The site considered here, on methylated-DNA–protein-cysteine methyltransferase from Trichoplax, poses a problem of mixed chemistry. Acidic and basic side chains lie among hydrophobic ones and exposed loop backbone, and a binder must accommodate them all.

Target sequence: MDDEIEMAEVLVPIGKIRIQLSAGILNKIKILPAQGKCVKVARLDGDFKQLSPPMQKCVEWMLAYFNNIKQMPLNASELPLPAFDEDSFTSKVYKTLTEEIGPGKTISYGDLASLAGRDRAARAVGSAMKRNDLPIVIPCHRVVKNDGGLGNYSSYNGCITKEWLIKHEQSC

Starting nanobody: QVQLVESGGGLVQAEGSLRLSCLVSGDTSLLVFLGWYRQAPGKQREFVARILDSGRILYADSVRGRFTISKDNSKKTLYLQMGSLQPEDTAVYYCRLSQGRSYWGQGTQVTVSS

In silico complex, binder last:
């Protein structure tokens, strides 16, 4: 029972967001296509009261991101995140990105590497972005090339989704 | 677009002080950080000091305790107060601004004589 996977899906303008907890810890987010639906306002697919308290927090955060981005603190500090590995450069990259690069802002791969403690490690930052299991919450979509180009995005619909998320955040 | 203009460089004796200024113009509403970098002859450009939009300040180990970064938002100016200068601090100092794209000033020469 304590090791069970809990999942919830939020319908959003870009498809749907699947949120997964493992033992009450947020461990995976996926951006998925929504079959034949056009949703203007994000909503939970299912019954909010049936969700665990940690999942309720994740769902509330995700709904606020899509519906009320101006009115809520949107860093991940209140979410049930995995423990941070202080000795991992990848963990430092995710922490720096989440804490310092707020909605509407973008940063280059090289500058993020430098902020995370390793000048000239832009390639390692790129690998960390590709392996990000918690898109949106760890905002890898805000990491761009130094010339302003979007680069790659590994979630559903690639750079179309990345551009949408950036523009959504900047519309505030 | 964003422009950065450094000033305040010059020749100074060892153990002396200088204050560098960087005037920032243009739209900085998406600012992530302002900072100072330097490049000595024959070496790669290196980080010196940085102030994030959050207010958090970071220094390279080689300058910690000797240099102070600050900004004056009303004057749109970034400062680097350099104290206890040594010959190894001799370099062209560059102002940098990051807001996705990186912007650089033209640089100001600092020369520390023995």
């Amino acid at each position: 029972m304590d090791d069970e996977i809990e999942m919830a899906e939020v319908l959003v303008p870009i498809g749907k967001i699947r949120i997964q907890l493992s033992a009450g810890i947020l461990n995976k987010i996926k951006i998925l296509p929504a079959q034949g639906k056009c949703v203007k306002v994000a909503r939970l697919d299912g019954d909010f009261k049936q969700l665990s308290p940690p999942m309720q927090k994740c769902v509330e955060w995700m709904l606020a991101y899509f519906n009320n981005i101006k009115q809520m603190p949107l860093n991940a500090s209140e979410l049930p995140l995995p423990a941070f590995d202080e000795d991992s450069f990848t963990s430092k990259v995710y922490k720096t990105l989440t804490e310092e690069i707020g909605p509407g802002k973008t940063i280059s791969y090289g500058d993020l590497a430098s902020l995370a403690g390793r000048d000239r490690a832009a390639r390692a930052v790129g690998s960390a972005m590709k392996r990000n299991d918690l898109p949106i919450v760890i905002p890898c979509h805000r990491v761009v090339k130094n010339d302003g180009g979007l680069g790659n995005y590994s979630s559903y619909n690639g750079c179309i989704t990345k551009e949408w998320l950036i523009k959504h955040e900047q519309s505030c | 677009q964003v422009q950065l203009v450094e000033s305040g460089g010059g020749l100074v004796q060892a153990e002396g002080s200088l204050r560098l200024s960087c005037l920032v113009s243009g739209d900085t509403s998406l600012l992530v950080f302002l900072g100072w970098y330097r490049q000595a002859p024959g070496k790669q450009r290196e980080f010196v000091a940085r102030i994030l939009d959050s207010g958090r300040i970071l220094y390279a180990d080689s300058v910690r305790g000797r240099f102070t970064i600050s900004k004056d938002n009303s004057k749109k100016t970034l400062y680097l107060q350099m104290g206890s200068l040594q010959p190894e601090d001799t370099a062209v100092y560059y102002c940098r601004l990051s807001q996705g794209r990186s912007y650089w000033g033209q640089g100001t020469q600092v020369t520390v004589s023995s």

Numbering runs sequentially along each chain, without an antibody scheme. All structures and binding outcomes here are computed, not measured. Each design modifies the parent, meaning the best design so far.

## Design 1: Gln99 to Glu

The binder's Gln99, in CDR3, grazes target Thr106. Does Glu here bind more tightly or more loosely?

Result: Far more loosely, the prediction says. No reliable pose emerges. A negative charge may be poorly accommodated beside this target loop.

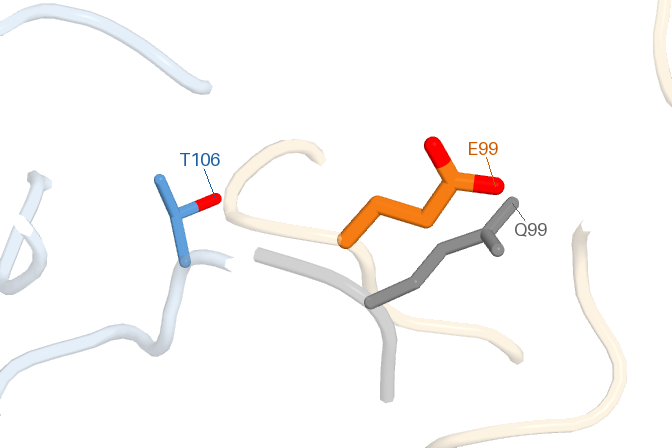
Gln99 to Glu near Thr106, with the old side chain gray, the new one orange and target residues blue. In every panel, a dashed line is a polar contact in that particular model; the text counts only contacts that most of the models share.

## Design 2: Gly100 to Ser

Gly100 in CDR3 forms a backbone-to-backbone hydrogen bond with target Thr106. How does Ser affect binding?

Result: Unfavourably; predicted binding suffers. The pose becomes uncertain, perhaps because the close backbone approach needs glycine's smallness or flexibility.

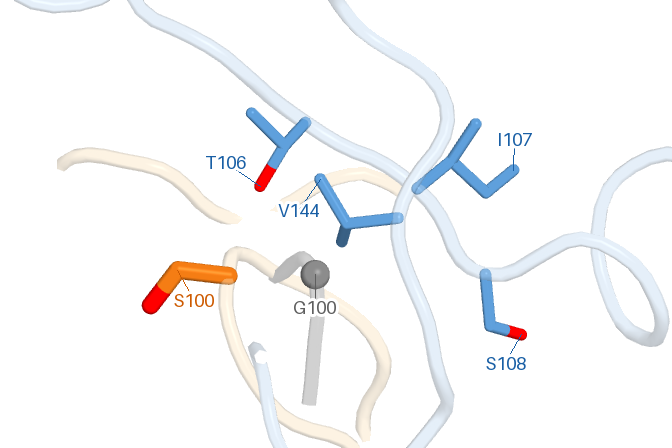
Gly100 to Ser, with target Thr106, Ile107, Ser108 and Val144.

## Design 3: Arg50 to Lys, Ser98 to Gln

Arg50 in CDR2 hydrogen-bonds to target Ser114 and rests against Leu115, while Ser98 in CDR3 hydrogen-bonds to target Asp111. Would you regret ordering Lys and Gln here?

Result: Probably; predicted binding gets much worse, with no dependable pose. Lys lacks arginine's broad hydrogen-bonding group and Gln is longer than Ser, so either could be responsible.

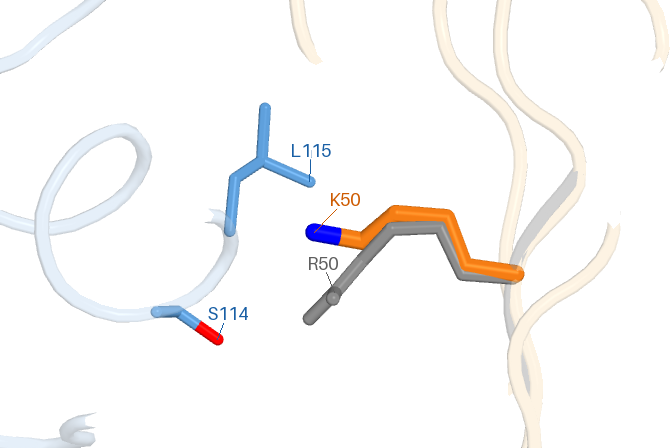
Arg50 to Lys near target Ser114 and Leu115, overlaid on the parent's pose.

## Design 4: Ser54 to Asn

Ser54 in CDR2 hydrogen-bonds to target Glu100. Is Asn an upgrade?

Result: More of a predicted sidegrade, so the parent stays. Asn makes the same bond, suggesting that either small donor serves, though binder Val32 loses its packing on target Ile101.

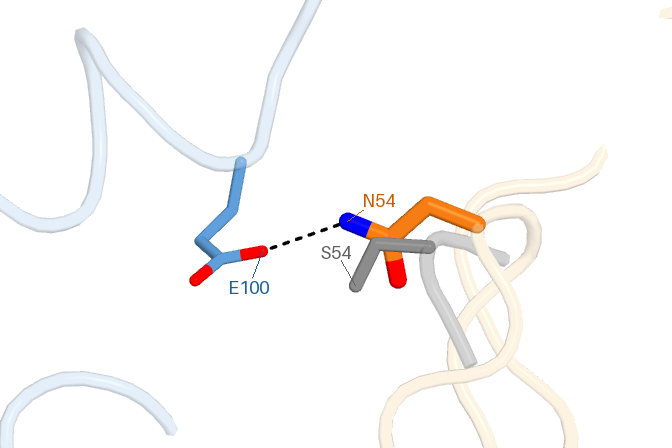
Ser54 to Asn beside target Glu100.

## Design 5: Phe33 to Gly

Phe33 in CDR1 lies against target Asp111 and Leu115. What is the likely effect of Gly?

Result: A large predicted loss, and no trustworthy pose. Removing the ring probably leaves a gap against the target helix and may also loosen the binder's backbone.

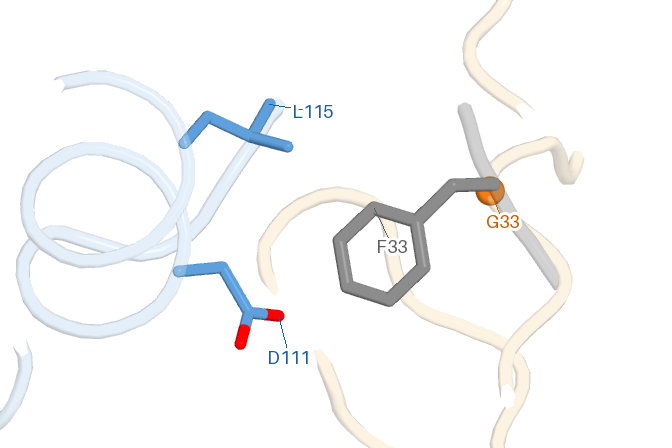
Phe33 to Gly near target Asp111 and Leu115, overlaid on the parent's pose.

## Design 6: Leu31 to Glu, Arg96 to Lys

The backbone of Leu31 in CDR1 hydrogen-bonds to target Lys105, and Arg96 in CDR3 forms a salt bridge with target Asp111. Is binding lost with Glu and Lys, respectively?

Result: Yes, predicted binding declines steeply, and the placement is uncertain. Keeping a positive charge at 96 does not secure this pair, but the two effects cannot be separated.

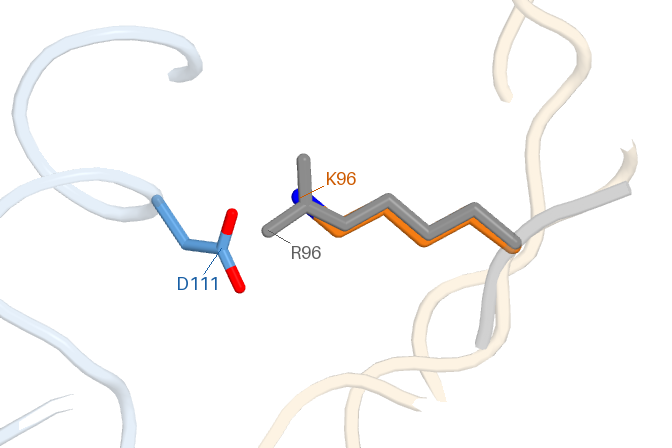
Arg96 to Lys near target Asp111, overlaid on the parent's pose.

## Design 7: Leu30 to Arg, Leu31 to Ala

Leu30 in CDR1 brushes target Gly104, Lys105 and Gln170, next to Leu31's backbone bond with Lys105. Do Arg and Ala tighten or loosen binding?

Result: They loosen it greatly in the model, which finds no convincing pose. Adding charge or removing bulk might disturb CDR1; this design alone cannot say which.

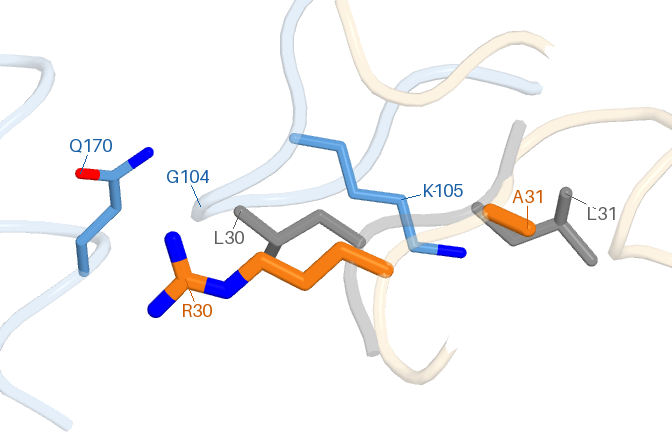
Leu30 to Arg and Leu31 to Ala near target Gly104, Lys105 and Gln170, overlaid on the parent's pose.

## Design 8: Leu30 to Arg, Arg101 to Lys

Leu30 only skims target Gly104, Lys105 and Gln170, and Arg101 in CDR3 only skims target Asn146. What do Arg at 30 and Lys at 101 do to binding?

Result: Predicted binding improves, and this becomes the parent. Arg30 hydrogen-bonds to the backbones of Gly104 and Gln170 and packs against Gln170, while Lys101 stays marginal. Arginine's reach toward backbone carbonyls plausibly helps, although neither replacement is isolated. Its acceptance here casts suspicion on Ala31 in design 7.

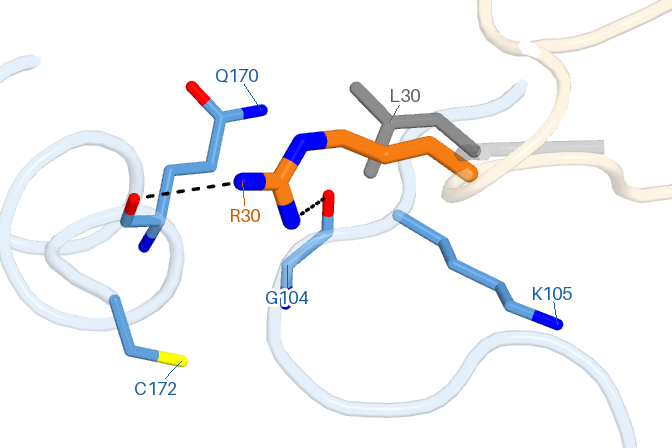
Leu30 to Arg, with target Gly104, Lys105, Gln170 and Cys172.

## Design 9: Ser98 to Thr

The binder's Ser98 hydrogen-bonds to target Asp111. Is Thr a replacement you would regret?

Result: No, it improves predicted binding and is carried forward. Thr98 makes only faint contact with Asp111, so the contacts do not explain the gain.

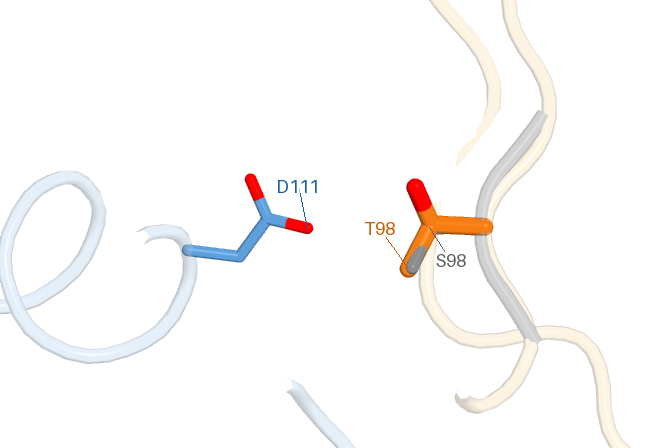
Ser98 to Thr beside target Asp111.

## Design 10: Phe33 to His, Ser54 to Arg

Binder Phe33 packs against target Asp111 and Leu115, and binder Ser54 hydrogen-bonds to target Glu100. Are His and Arg an upgrade?

Result: No, a major predicted downgrade, without a settled pose. His may be too polar to replace Phe, or Arg too long for its place.

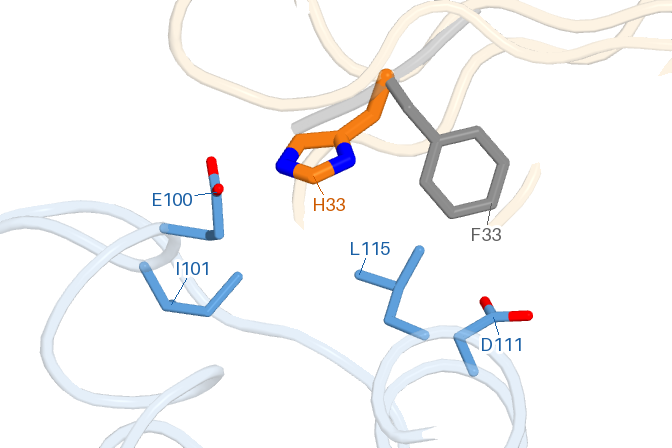
Phe33 to His with target Glu100, Ile101, Asp111 and Leu115, overlaid on the parent's pose.

## Design 11: Gln99 to Glu

In the present parent, Gln99 still lightly touches target Thr106. What is Glu likely to do in this setting?

Result: Again, a large predicted loss with no reliable pose. Glu and Gln are similar in size, so the repeat points toward charge as the problem.

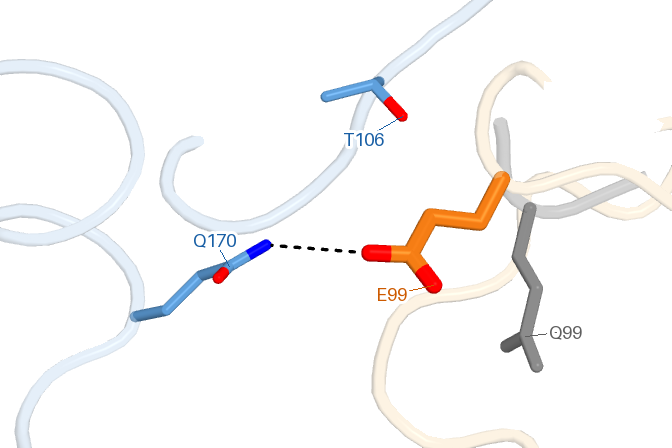
Gln99 to Glu, with target Thr106 and Gln170.

## Design 12: Leu31 to Lys

The binder's Leu31 meets target Lys105 through a backbone hydrogen bond. Is binding lost with Lys?

Result: No, predicted binding is preserved, and the parent stays. The bond persists, as it needs no particular side chain. Given the earlier Ala and Glu designs, length and charge may still matter.

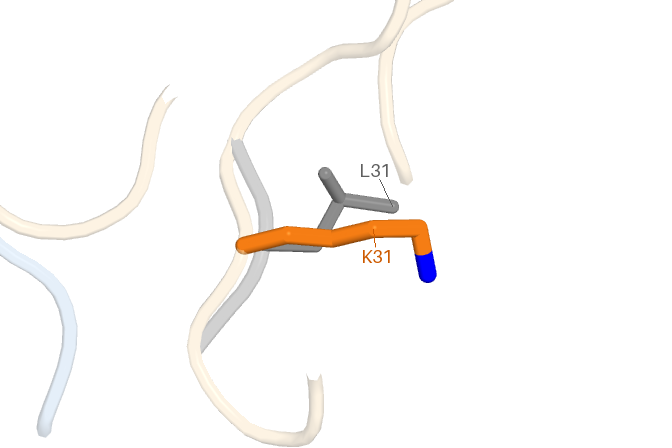
Leu31 to Lys, with no target residue near enough to draw.

## Design 13: Asp53 to Tyr, Ser54 to Gly

In CDR2, Asp53 forms a salt bridge with target Lys105, and Ser54 hydrogen-bonds to target Glu100. Do Tyr and Gly bind more tightly or more loosely?

Result: Much more loosely, as modelled, and the pose is in doubt. Removing a complementary charge and a hydrogen-bond donor together is a plausible cause.

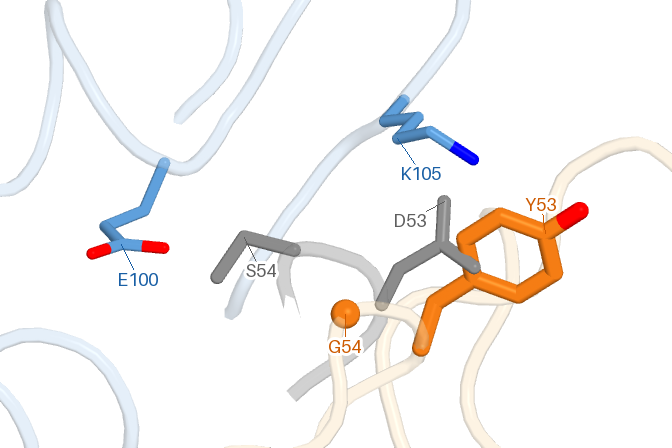
Asp53 to Tyr and Ser54 to Gly, with target Glu100 and Lys105.

## Design 14: Arg96 to Tyr

The binder's Arg96 pairs its charge with target Asp111. How would you characterise the effect of Tyr?

Result: Strongly favourable in the prediction, making this the parent. Tyr96 both hydrogen-bonds to Asp111 and packs against it. Binder Thr98 gains a hydrogen bond to Asp111, Gln99 a backbone bond to target Thr106, and framework Gln44 packing on target Arg120. Binder Arg50 loses its packing on Leu115, and Ser54 its bond to Glu100. A rigid ring carrying a donor may seat CDR3 better than a flexible cation does.

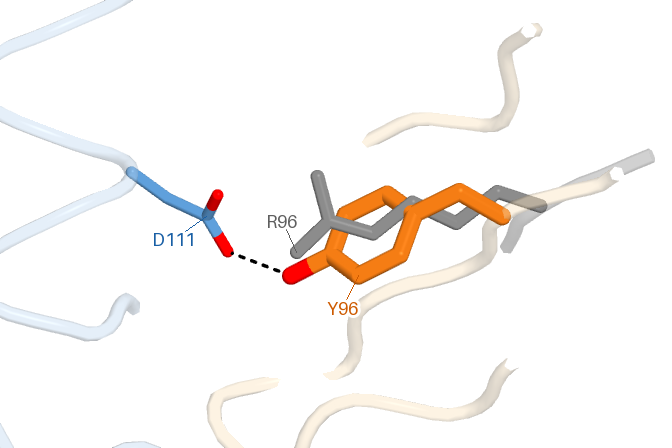
Arg96 to Tyr beside target Asp111.

## Design 15: Leu58 to Pro

Leu58 in CDR2 just reaches target Leu115. Would you regret ordering Pro?

Result: Not really; predicted binding is about the same, and the parent stays. Pro58 has no lasting target contact, while binder Phe33 and Arg50 regain packing on Leu115 and Ser54 its bond to Glu100. Position 58 seems peripheral, and added contacts need not mean improvement.

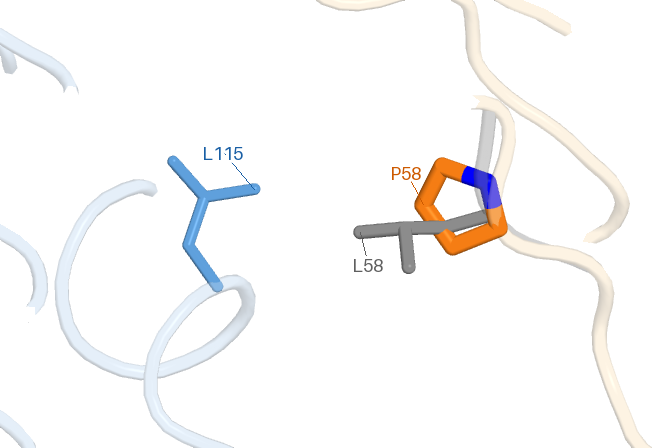
Leu58 to Pro near target Leu115.

## Design 16: Leu31 to Asp, Tyr96 to Leu

Binder Leu31 bonds through its backbone to target Lys105, and binder Tyr96 hydrogen-bonds to and packs on target Asp111. Are Asp and Leu an upgrade?

Result: No, a severe predicted downgrade, with no credible pose. Leu cannot donate a side-chain hydrogen bond to Asp111, and Asp31 may unsettle CDR1; the blame cannot be divided.

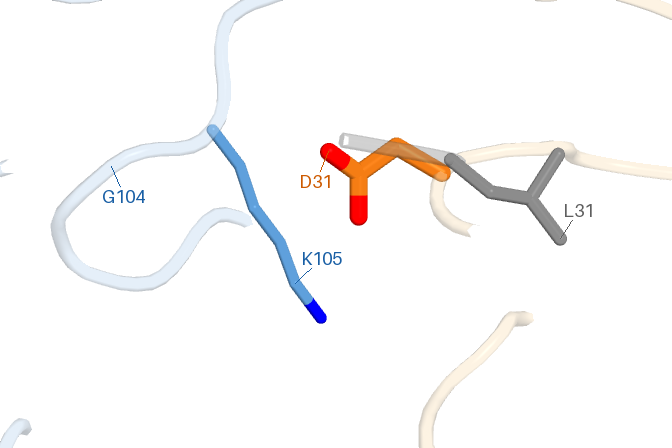
Leu31 to Asp, with target Gly104 and Lys105.

## Design 17: Gly100 to Val

The binder's Gly100 pairs backbone to backbone with target Thr106. What is the likely effect of Val?

Result: A large predicted loss, leaving the pose unresolved. As with Ser, a side chain probably crowds the target loop or restricts the turn, and branched Val would do so more.

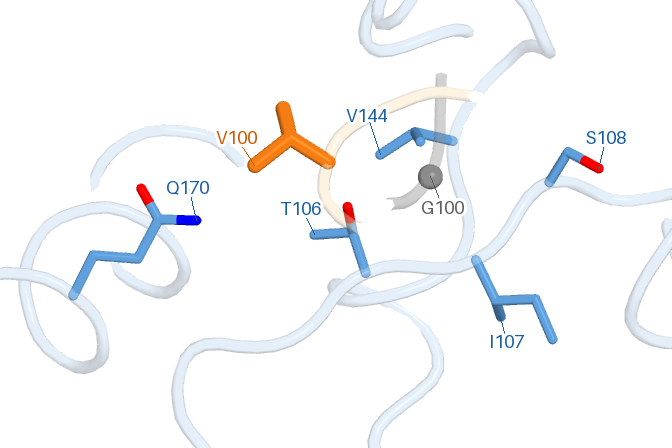
Gly100 to Val, with target Thr106, Ile107, Ser108, Val144 and Gln170.

## What the target wants

The best design is design 14, which carries Arg30, Tyr96, Thr98 and Lys101. Its interface is confidently modelled, and it is predicted to bind far better than the starting nanobody.

Final sequence: QVQLVESGGGLVQAEGSLRLSCLVSGDTSRLVFLGWYRQAPGKQREFVARILDSGRILYADSVRGRFTISKDNSKKTLYLQMGSLQPEDTAVYYCYLTQGKSYWGQGTQVTVSS

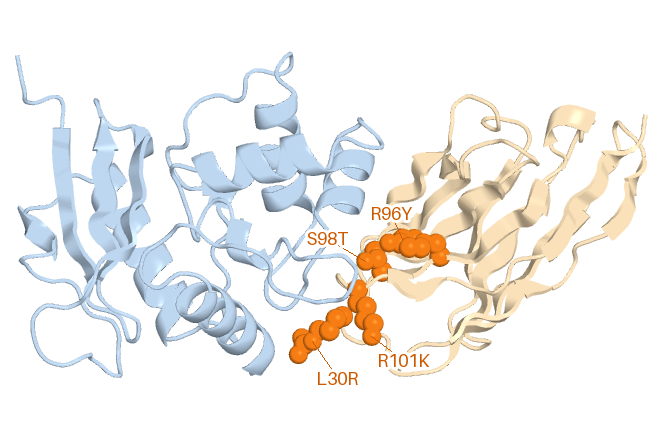
The final complex, with the target pale blue, the binder pale orange and side chains that differ from the start as orange spheres.

The predictions favour surrounding target Asp111 with packing and neutral hydrogen-bond donors: Phe33, Tyr96 and Thr98. They also favour glycine at binder position 100 and neutral Gln at 99, both bonding through backbone to target Thr106. Further along CDR3, Lys101 packs on target Asp147 and Ser102 pairs with the backbone of target Asn146.

Elsewhere, the favoured model matches charges, binder Asp53 to target Lys105 and binder Arg56 to target Glu100. Arg30 reaches the backbone of target Gln170, Arg50 and Gln44 hydrogen-bond to target Ser114 and Arg120, and Val32 and Leu52 supply packing. Most of these are never varied alone. There is some freedom for Lys at 31, Asn at 54 and Pro at 58.

The predictions argue against Glu at 99, a side chain at 100 and stripping the ring from 33. Acidic or very small residues at 31, and loss of the charge at 53, are also suspect, though that evidence comes only from paired replacements.